Researcher: The target is a bacterial winged helix DNA-binding domain-containing protein.

Target sequence: MKALDGLDPVFEHRARLAIAVLLARHGEISFARFKQQLELTDGNLGAQLRKLEDAGCIALRRDFVERKPVTWYTLTSAGRKALDRHLQALQAVIATAAG

Starting antibody Fv: VH: EVQLQESGPSLVKPSQTLSLTCSVTGDSVTSDDWSWIRKFPGNKLEYMGYITLTGFTLYHPSLKSRISITRDTSKNQYYLQLNSVTTEDTATYYCARNDLDYWGQGTSVTVSS VL: DIVLTQSPATLSVTPGDSVSLSCRASQSVKNVLHWYQQKSHESPRLLIKYASTRVSGIPSRFSGSGSGTDFTLSINSVETEDFGMYFCQQSYLPPHTFGGGTKLEIK

In silico complex, binder last:
């Protein structure tokens, strides 16, 4: 099935896909907000964010808000394109199942 | 061999809407991301925004309230609409594939009363 | 917005000279920085992608280097067809931005 060739291993993990989709929708998201929305442990969330960063799909910046450290995350342009390709492949898989 | 060709008016009055068309051959508008760029007098380039292969749009923040990029997959075209233009929108407008490896020839647009 | 500052604004040279054009980013763009040439009445032409990768068909006298915030386009032995505008552009983070350009002109 050629539709499967378009799926990206980076986004096959459900947490990484969810992280990327949230960033695509909201732009910039803090670590704390990811915790609220994804119900992951700090360690697991951090590991998935690290994998996305290592793949070049997200960028981070460290900041201080009211003297507390805050890490912000955004999709890189490469990450956005990879996500869009992955979503297009999923649409093709769904179309195959419906036919 | 991807080719892009802009078309539209060369003169637009202030407060009107500028509408441009990019016709794409040699690739599909659903296979990549597609951009609009403009060059002002004085050789300043501005990346206006793009439409992604799944149809989402990303706009330069300074234009967000006035810009719309859309596409028609059946015609293999994508479009720029810029509302409420002023003389500061006078520029050469280019369409390009988002990697900016293929560009249209450019179309000169003057905003003047 | 990531600001790209190109210097010099104008570079006057004689054919055969070797030159370097600078592009500096206000924050790291990793290697996601590209170089374009635009001659009078033409569309921009991509020369170098990802800081250092020459595009197929671009003469070997063009080369790019740098990463992070500091980037250089080098032209070894300028030819008469090389005169025109040169722009850098980042596509690491939206909005994508261009530098202000360097005009390469004959002395």
């Amino acid at each position: 099935m050629k539709a499967l060739d378009g799926l990206d291993p980076v986004f096959e993990h459900r947490a990484r896909l969810a992280i990327a989709v949230l960033l695509a929708r909201h732009g910039e998201i803090s670590f704390a907000r990811f915790k609220q929305q994804l119900e992951l442990t700090d360690g697991n969330l951090g590991a998935q964010l690290r994998k996305l960063e290592d793949a070049g799909c997200i960028a981070l910046r460290r900041d201080f808000v009211e003297r507390k450290p805050v890490t912000w995350y955004t999709l890189t342009s490469a990450g956005r394109k990879a996500l869009d390709r992955h979503l297009q492949a999923l649409q093709a898989v769904i179309a195959t199942a419906a036919g | 061999e991807v080719q892009l060709q802009e078309s539209g008016p060369s003169l637009v009055k202030p407060s009107q809407t500028l509408s441009l068309t990019c016709s794409v051959t040699g690739d599909s508008v659903t296979s990549d991301d597609w951009s609009w760029i403009r060059k002002f007098p004085g050789n300043k380039l501005e990346y206006m925004g793009y439409i992604t292969l799944t149809g989402f749009t990303l706009y330069h923040p300074s234009l967000k309230s006035r810009i719309s990029i859309t596409r028609d997959t059946s015609k293999n075209q994508y479009y720029l609409q810029l509302n409420s233009v002023t003389t500061e929108d006078t520029a050469t407008y280019y369409c390009a594939r988002n990697d900016l490896d293929y560009w249209g020839q450019g179309t000169s647009v003057t905003v003047s009363s | 917005d990531i600001v790209l500052t190109q210097s010099p604004a104008t570079l006057s040279v004689t054919p055969g000279d070797s030159v370097s054009l600078s592009c500096r980013a206000s924050q790291s763009v990793k290697n996601v920085l590209h170089w374009y040439q635009q001659k009078s009445h033409e569309s921009p032409r991509l020369l170098i992608k990802y800081a250092s990768t020459r595009v197929s068909g671009i003469p070997s006298r063009f080369s790019g280097s740098g990463s992070g915030t500091d980037f250089t386009l080098s032209i070894n032995s300028v030819e008469t067809e090389d005169f025109g505008m040169y722009f850098c552009q980042q596509s690491y983070l939206p909005p994508h931005t261009f530098g202000g350009g360097t005009k390469l002109e004959i002395k």

Modeller: All structures and binding effects here are computed, and none has been tested experimentally.

Researcher: Numbering each chain sequentially, the first mutant is HC Asp99Leu with LC Leu93Thr/Pro94Gly. Asp99 forms a salt bridge with target Lys81, Leu93 rests on target Thr76, and Pro94 grazes target Leu75 and Ser77. What happens?

Modeller: It is predicted to bind much more weakly. Thr93 still meets Thr76, but Leu99 and Gly94 make no lasting contact, the pose shifts, and HC Thr52 loses its hydrogen bond to target Asp84. Lost charge pairing and a floppier loop could both contribute.

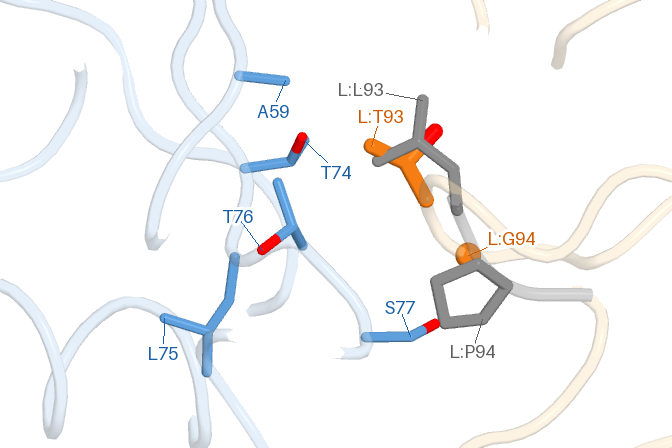
LC Leu93Thr/Pro94Gly near target Thr76 and Ser77, with old side chains gray, new ones orange and target residues blue. These views use one predicted model apiece and draw its polar contacts as dashes; the discussion ignores those that don't recur across predictions.

Researcher: What about LC Leu93Gln alone, at that CDR-L3 contact with target Thr76?

Modeller: The predicted effect is strongly negative. No reliable pose emerges, so I can only infer that a polar amide replaces leucine's hydrophobic packing poorly.

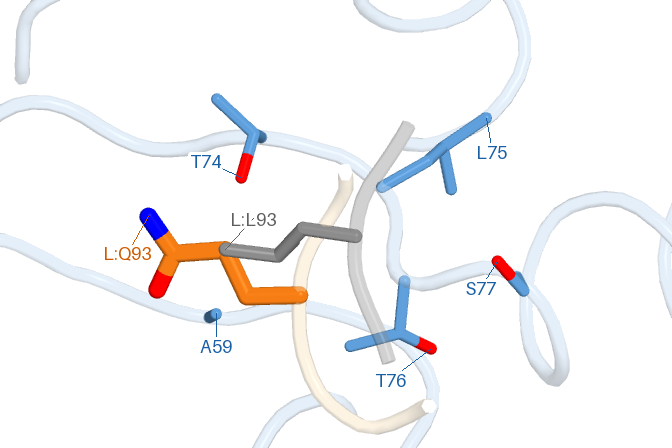
LC Leu93Gln beside target Thr76.

Researcher: And LC Leu93Trp, putting a large ring against target Thr76?

Modeller: That is expected to hurt. Trp93 hydrogen-bonds to target Glu28 and packs on the stretches Ala59–Arg61 and Trp72–Thr74, but the pose moves, and LC Ser91 and Tyr92 lose their backbone hydrogen bonds to target Ser77. The ring seems too bulky for the original arrangement.

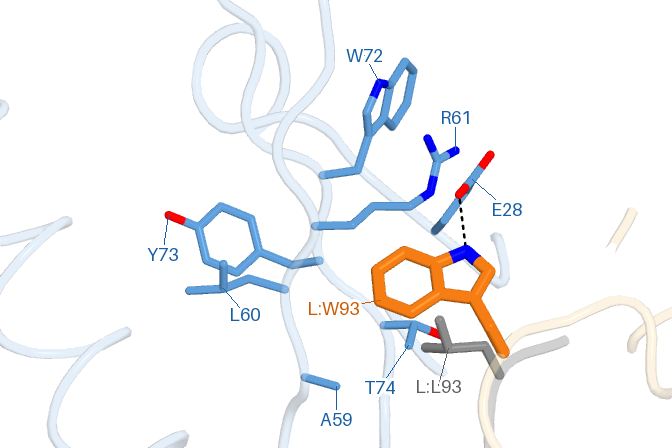
LC Leu93Trp with target Glu28, Ala59, Arg61 and Trp72.

Researcher: LC Tyr92 lies against target Ala59 and Thr76, and bonds backbone to backbone with target Ser77. How does Tyr92Val fare?

Modeller: It is computed to be highly unfavorable, with no dependable pose. Short, branched valine probably cannot cover the surface the ring does.

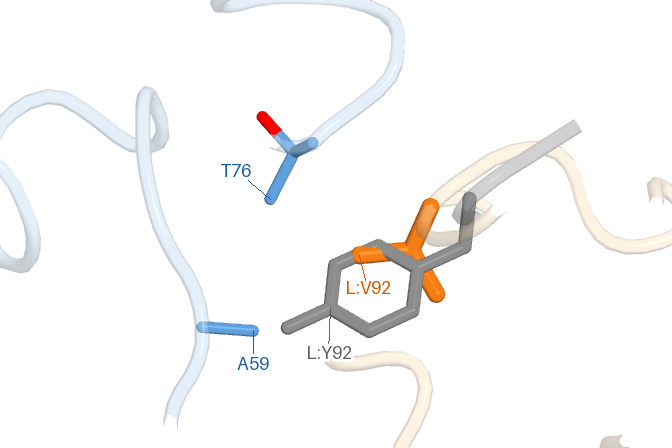
LC Tyr92Val near target Ala59 and Thr76.

Researcher: Take HC Asp32Tyr/Asp99Tyr with LC Leu93His. Both aspartates pair with target Lys81, and the leucine touches target Thr76.

Modeller: This is predicted to be very damaging, and the complex cannot be placed with confidence. Removing the lysine's partners is a plausible cause, but so is replacing Leu93.

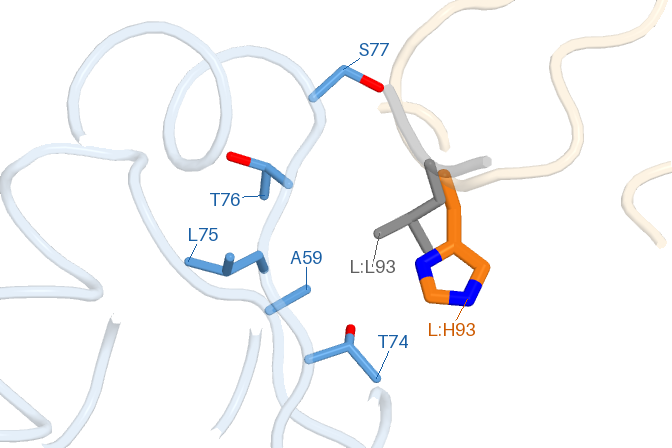
LC Leu93His, laid onto the earlier pose, near target Thr76.

Researcher: In CDR-H2, HC Thr52 hydrogen-bonds to Asp84 on a target helix. What does Thr52Ser do?

Modeller: It is predicted to bind more tightly and becomes the incumbent. Serine keeps the same bond, so the contacts don't explain the gain. Dropping the methyl may let the hydroxyl settle more easily.

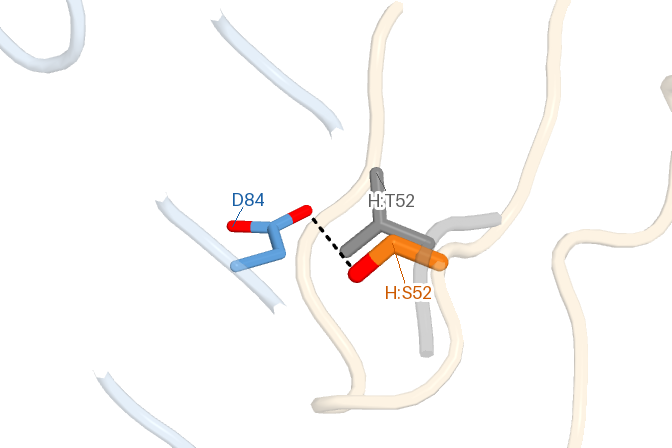
HC Thr52Ser beside target Asp84.

Researcher: HC Asn98, in CDR-H3, has no stable target contact. What about Asn98Asp?

Modeller: It is predicted to be tolerated, without a gain, so the incumbent stays. Asp98 and HC Asp33 form salt bridges with target Lys81 while HC Asp32 loses its own. The lysine may simply be trading partners.

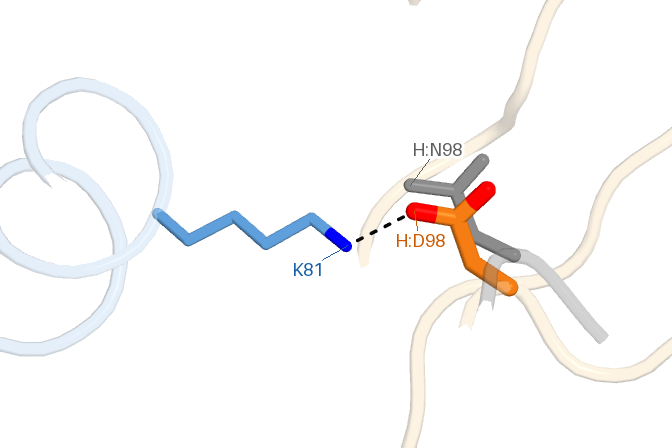
HC Asn98Asp beside target Lys81.

Researcher: HC Phe56 leans on target Arg80. How does Phe56Tyr compare?

Modeller: The predicted effect is about neutral, and it isn't kept. Tyrosine retains the packing and hydrogen-bonds to Arg80, perhaps merely replacing a bond to water.

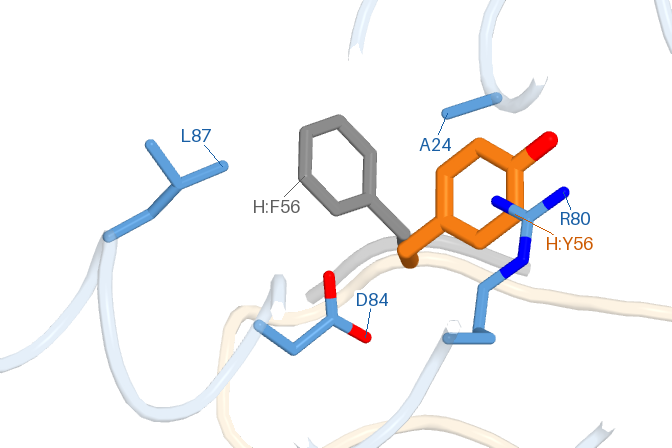
HC Phe56Tyr near target Arg80 and Asp84.

Researcher: And HC Phe56Trp, enlarging the ring on target Arg80?

Modeller: Binding is expected to stay about level, leaving the incumbent in place. Trp56 packs instead on target Ala24, Leu83, Asp84 and Leu87, suggesting a position that accepts different contacts.

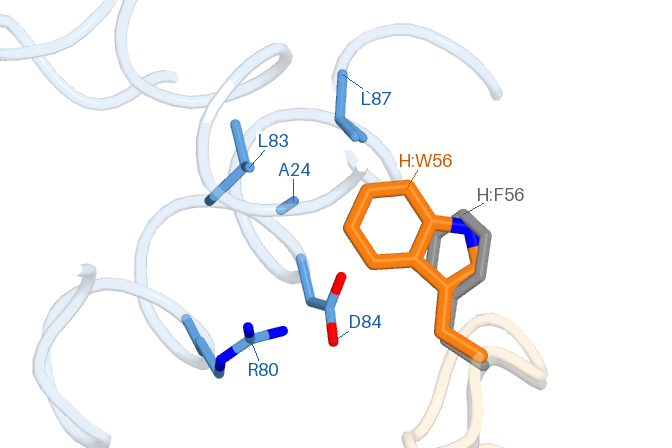
HC Phe56Trp among target Ala24, Arg80, Leu83, Asp84 and Leu87.

Researcher: Consider HC Ser52Tyr with LC Tyr92Arg/Pro94Ile. Ser52 bonds to target Asp84, Tyr92 contacts target Ala59, Thr76 and Ser77, and Pro94 skims target Leu75 and Ser77.

Modeller: Together they are predicted to be severely damaging. The antibody docks differently, with Tyr52 on target Ala24 and Leu75. Arg92 pairs with target Glu53 but approaches the like-charged target Arg62, and both new LC residues make backbone bonds to target Leu60. These contacts apparently cannot replace the original ones.

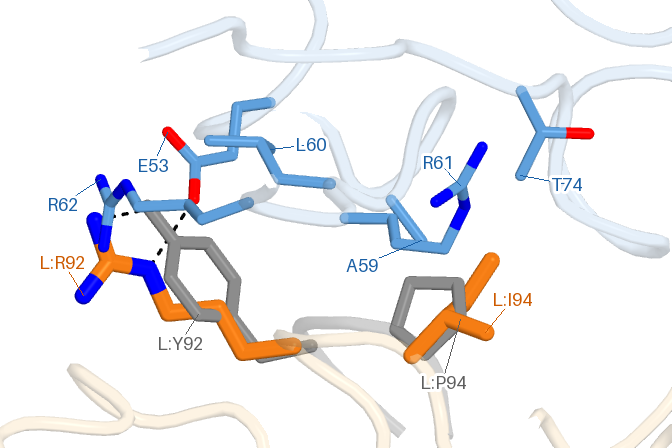
LC Tyr92Arg/Pro94Ile with target Glu53, Leu60, Arg61 and Arg62.

Researcher: What of LC Pro94Asp alone, where proline only brushes target Leu75 and Ser77?

Modeller: It is computed to be favorable and joins Ser52 in the incumbent. Asp94 hydrogen-bonds to Ser77 and forms a salt bridge with target Arg80, so it likely helps by supplying polar partners that proline cannot. Elsewhere, HC Thr54 gains a bond to target Asp84, LC Ser91 loses its bond to Ser77, and HC Asp33 replaces Asp32 at target Lys81.

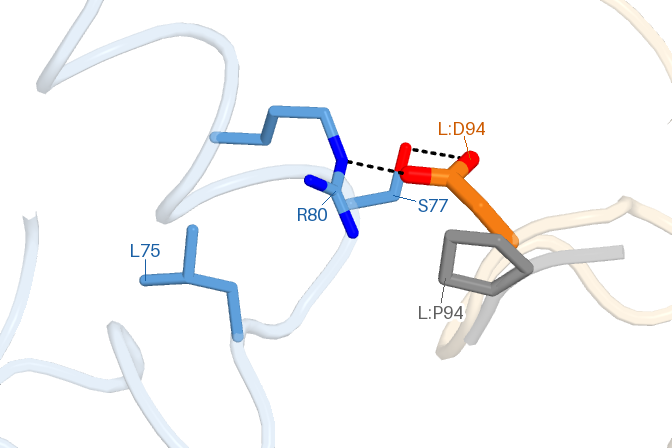
LC Pro94Asp near target Leu75, Ser77 and Arg80.

Researcher: Now HC Asp33Gln/Phe56Gln/Asn98Asp. Asp33 pairs with target Lys81, Phe56 covers target Arg80 and Asp84, and Asn98 hardly reaches Lys81.

Modeller: The set is predicted to be advantageous, and all three carry forward. Gln33 packs on Lys81, Asp98 and HC Asp32 form salt bridges with it, and Gln56 only grazes Asp84. HC Thr30 regains a backbone bond to target Gln88. Asp33 started out near the like-charged Asp84, so neutralizing it may ease repulsion, but no single change can take the credit.

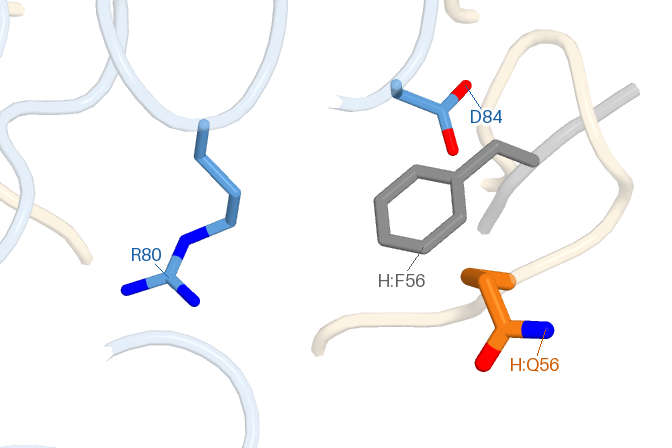
HC Phe56Gln near target Arg80 and Asp84.

Researcher: How about HC Thr54Asn with LC Tyr92Arg/Asp94Glu? Thr54 bonds to target Asp84 and packs on target Gln88. Tyr92 contacts target Ala59, Thr76 and Ser77, while Asp94 holds Ser77 and target Arg80.

Modeller: This mutant is predicted to bind more weakly. Glu94 keeps the salt bridge, and Arg92 keeps backbone bonding to Ser77 without tyrosine's packing. Asn54 scarcely meets Asp84, and HC Ser52 and Leu53 lose their bonds to that helix. Either loop could be responsible.

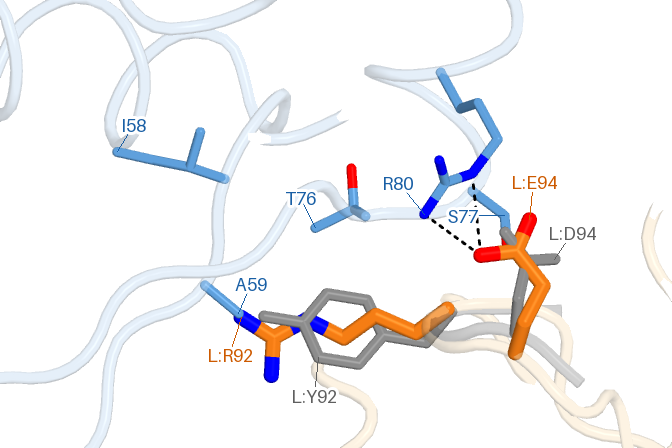
LC Tyr92Arg/Asp94Glu near target Ala59, Thr76, Ser77 and Arg80.

Researcher: In LC Ser91Glu/Leu93Arg/His96Ser, the old serine and histidine both bond to target Ser77, and the leucine sits on target Thr76. What is the prediction?

Modeller: It is expected to hurt badly. Glu91 reaches target Lys81, Arg93 bonds to the backbone of target Leu60, and Ser96 loses touch. The pose shifts, costing HC Thr30, Asp32 and Ser52 their original bonds. Rebuilding CDR-L3 seems to displace the heavy chain too.

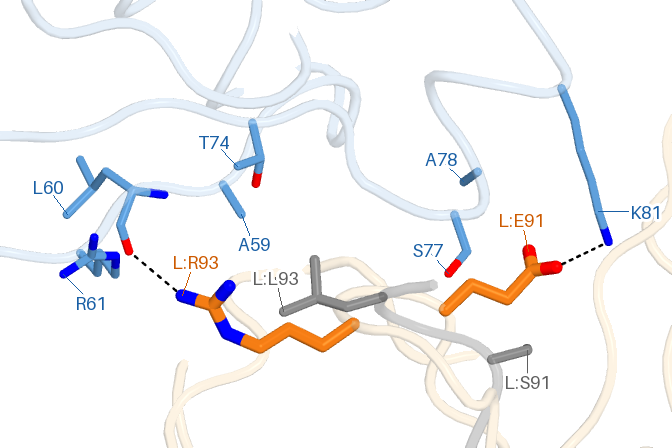
LC Ser91Glu/Leu93Arg with target Leu60, Ser77, Ala78 and Lys81.

Researcher: Next is HC Ser31Thr/Ser52Lys/Asp98Asn. Ser31 has no regular contact, Ser52 bonds to target Asp84, and Asp98 pairs with target Lys81.

Modeller: The computed result is very unfavorable. Thr31 and Asn98 make no lasting contact, Lys52 lies against target Arg80, and HC Leu53 and Thr54 lose backbone bonds to Asp84. A long cation may fit poorly here, though the lost salt bridge could matter too.

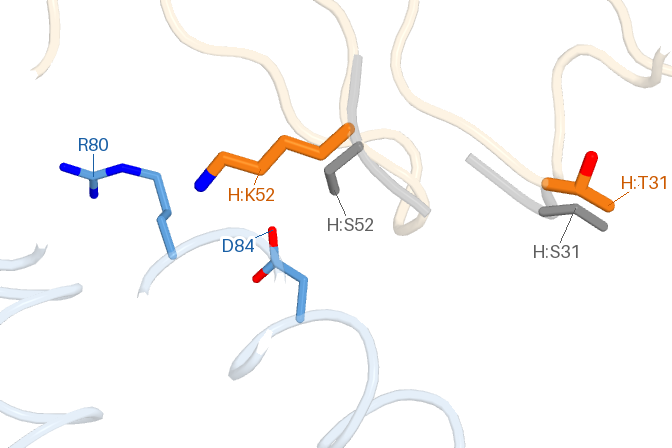
HC Ser31Thr/Ser52Lys with target Arg80 and Asp84.

Researcher: What does LC Leu93Lys do at the contact with target Thr76?

Modeller: Predicted binding is far weaker, and no trustworthy pose appears. With the glutamine and tryptophan results, this suggests that both leucine's size and its nonpolar character matter.

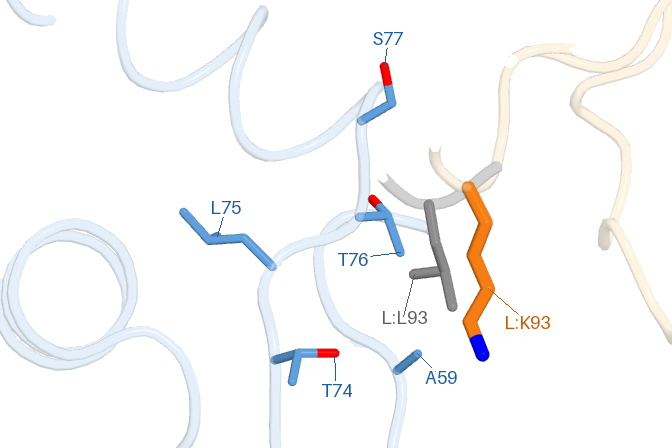
LC Leu93Lys beside target Thr76.

Researcher: HC Leu53 packs on target Lys81, Arg85 and Gln88, and its backbone bonds to target Asp84 and Gln88. And Leu53His?

Modeller: Its predicted effect is sharply negative. His53 hydrogen-bonds to Asp84 and touches Gln88, but leucine's backbone bonds and its packing on Lys81 and Arg85 disappear, as does the HC Ser52 bond. Leucine probably suits the greasy stems of those long side chains better than a polar ring.

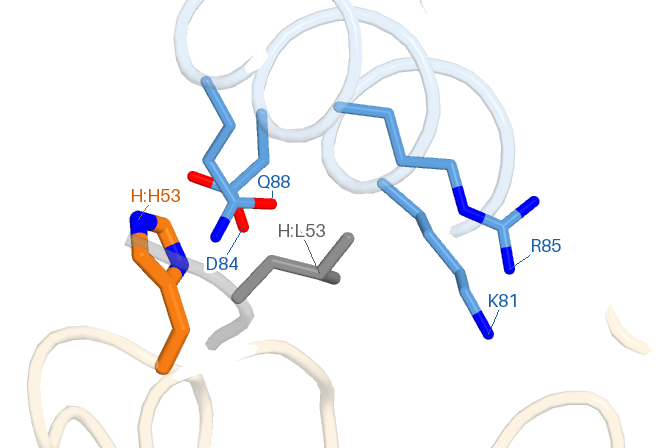
HC Leu53His among target Lys81, Asp84, Arg85 and Gln88.

Researcher: Which design is best overall?

Modeller: The one with HC Asp33Gln/Thr52Ser/Phe56Gln/Asn98Asp and LC Pro94Asp. It is predicted to bind much more tightly than the start, with a confidently modelled interface.

Final sequence: VH: EVQLQESGPSLVKPSQTLSLTCSVTGDSVTSDQWSWIRKFPGNKLEYMGYISLTGQTLYHPSLKSRISITRDTSKNQYYLQLNSVTTEDTATYYCARDDLDYWGQGTSVTVSS VL: DIVLTQSPATLSVTPGDSVSLSCRASQSVKNVLHWYQQKSHESPRLLIKYASTRVSGIPSRFSGSGSGTDFTLSINSVETEDFGMYFCQQSYLDPHTFGGGTKLEIK

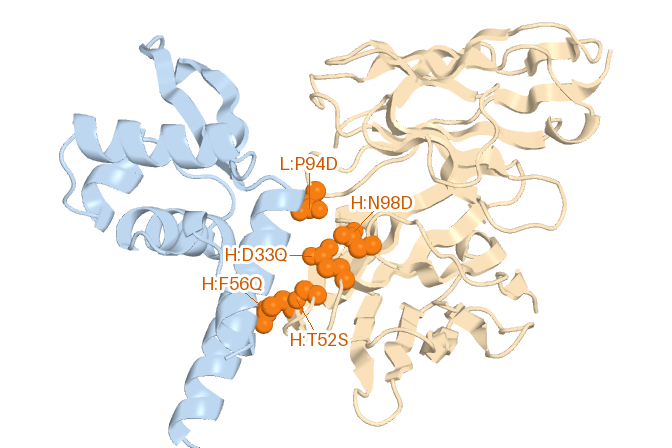
The whole final complex, with the target pale blue, the binder pale orange and side chains that differ from the start as orange spheres.

Researcher: What does this target want from a binder?

Modeller: The predictions favor acidic partners for the basic residues on its helix: LC Asp94 for target Arg80, and HC Asp32 and Asp98 for target Lys81, with neutral HC Gln33 alongside. Target Asp84 suits small hydroxyl side chains at HC 52 and 54, with HC Leu53 packing between them. At the helix's start, LC Ser91, Tyr92, Asp94 and His96 hold target Ser77, while the Tyr92 ring and LC Leu93 cover target Thr76. HC 56 appears permissive.

They argue against polar or oversized replacements for LC Leu93, a small side chain at LC 92, histidine at HC 53 and, less certainly, bulk at HC 52. New contacts that pull the loops off Ser77 or Asp84 are not expected to repay the loss.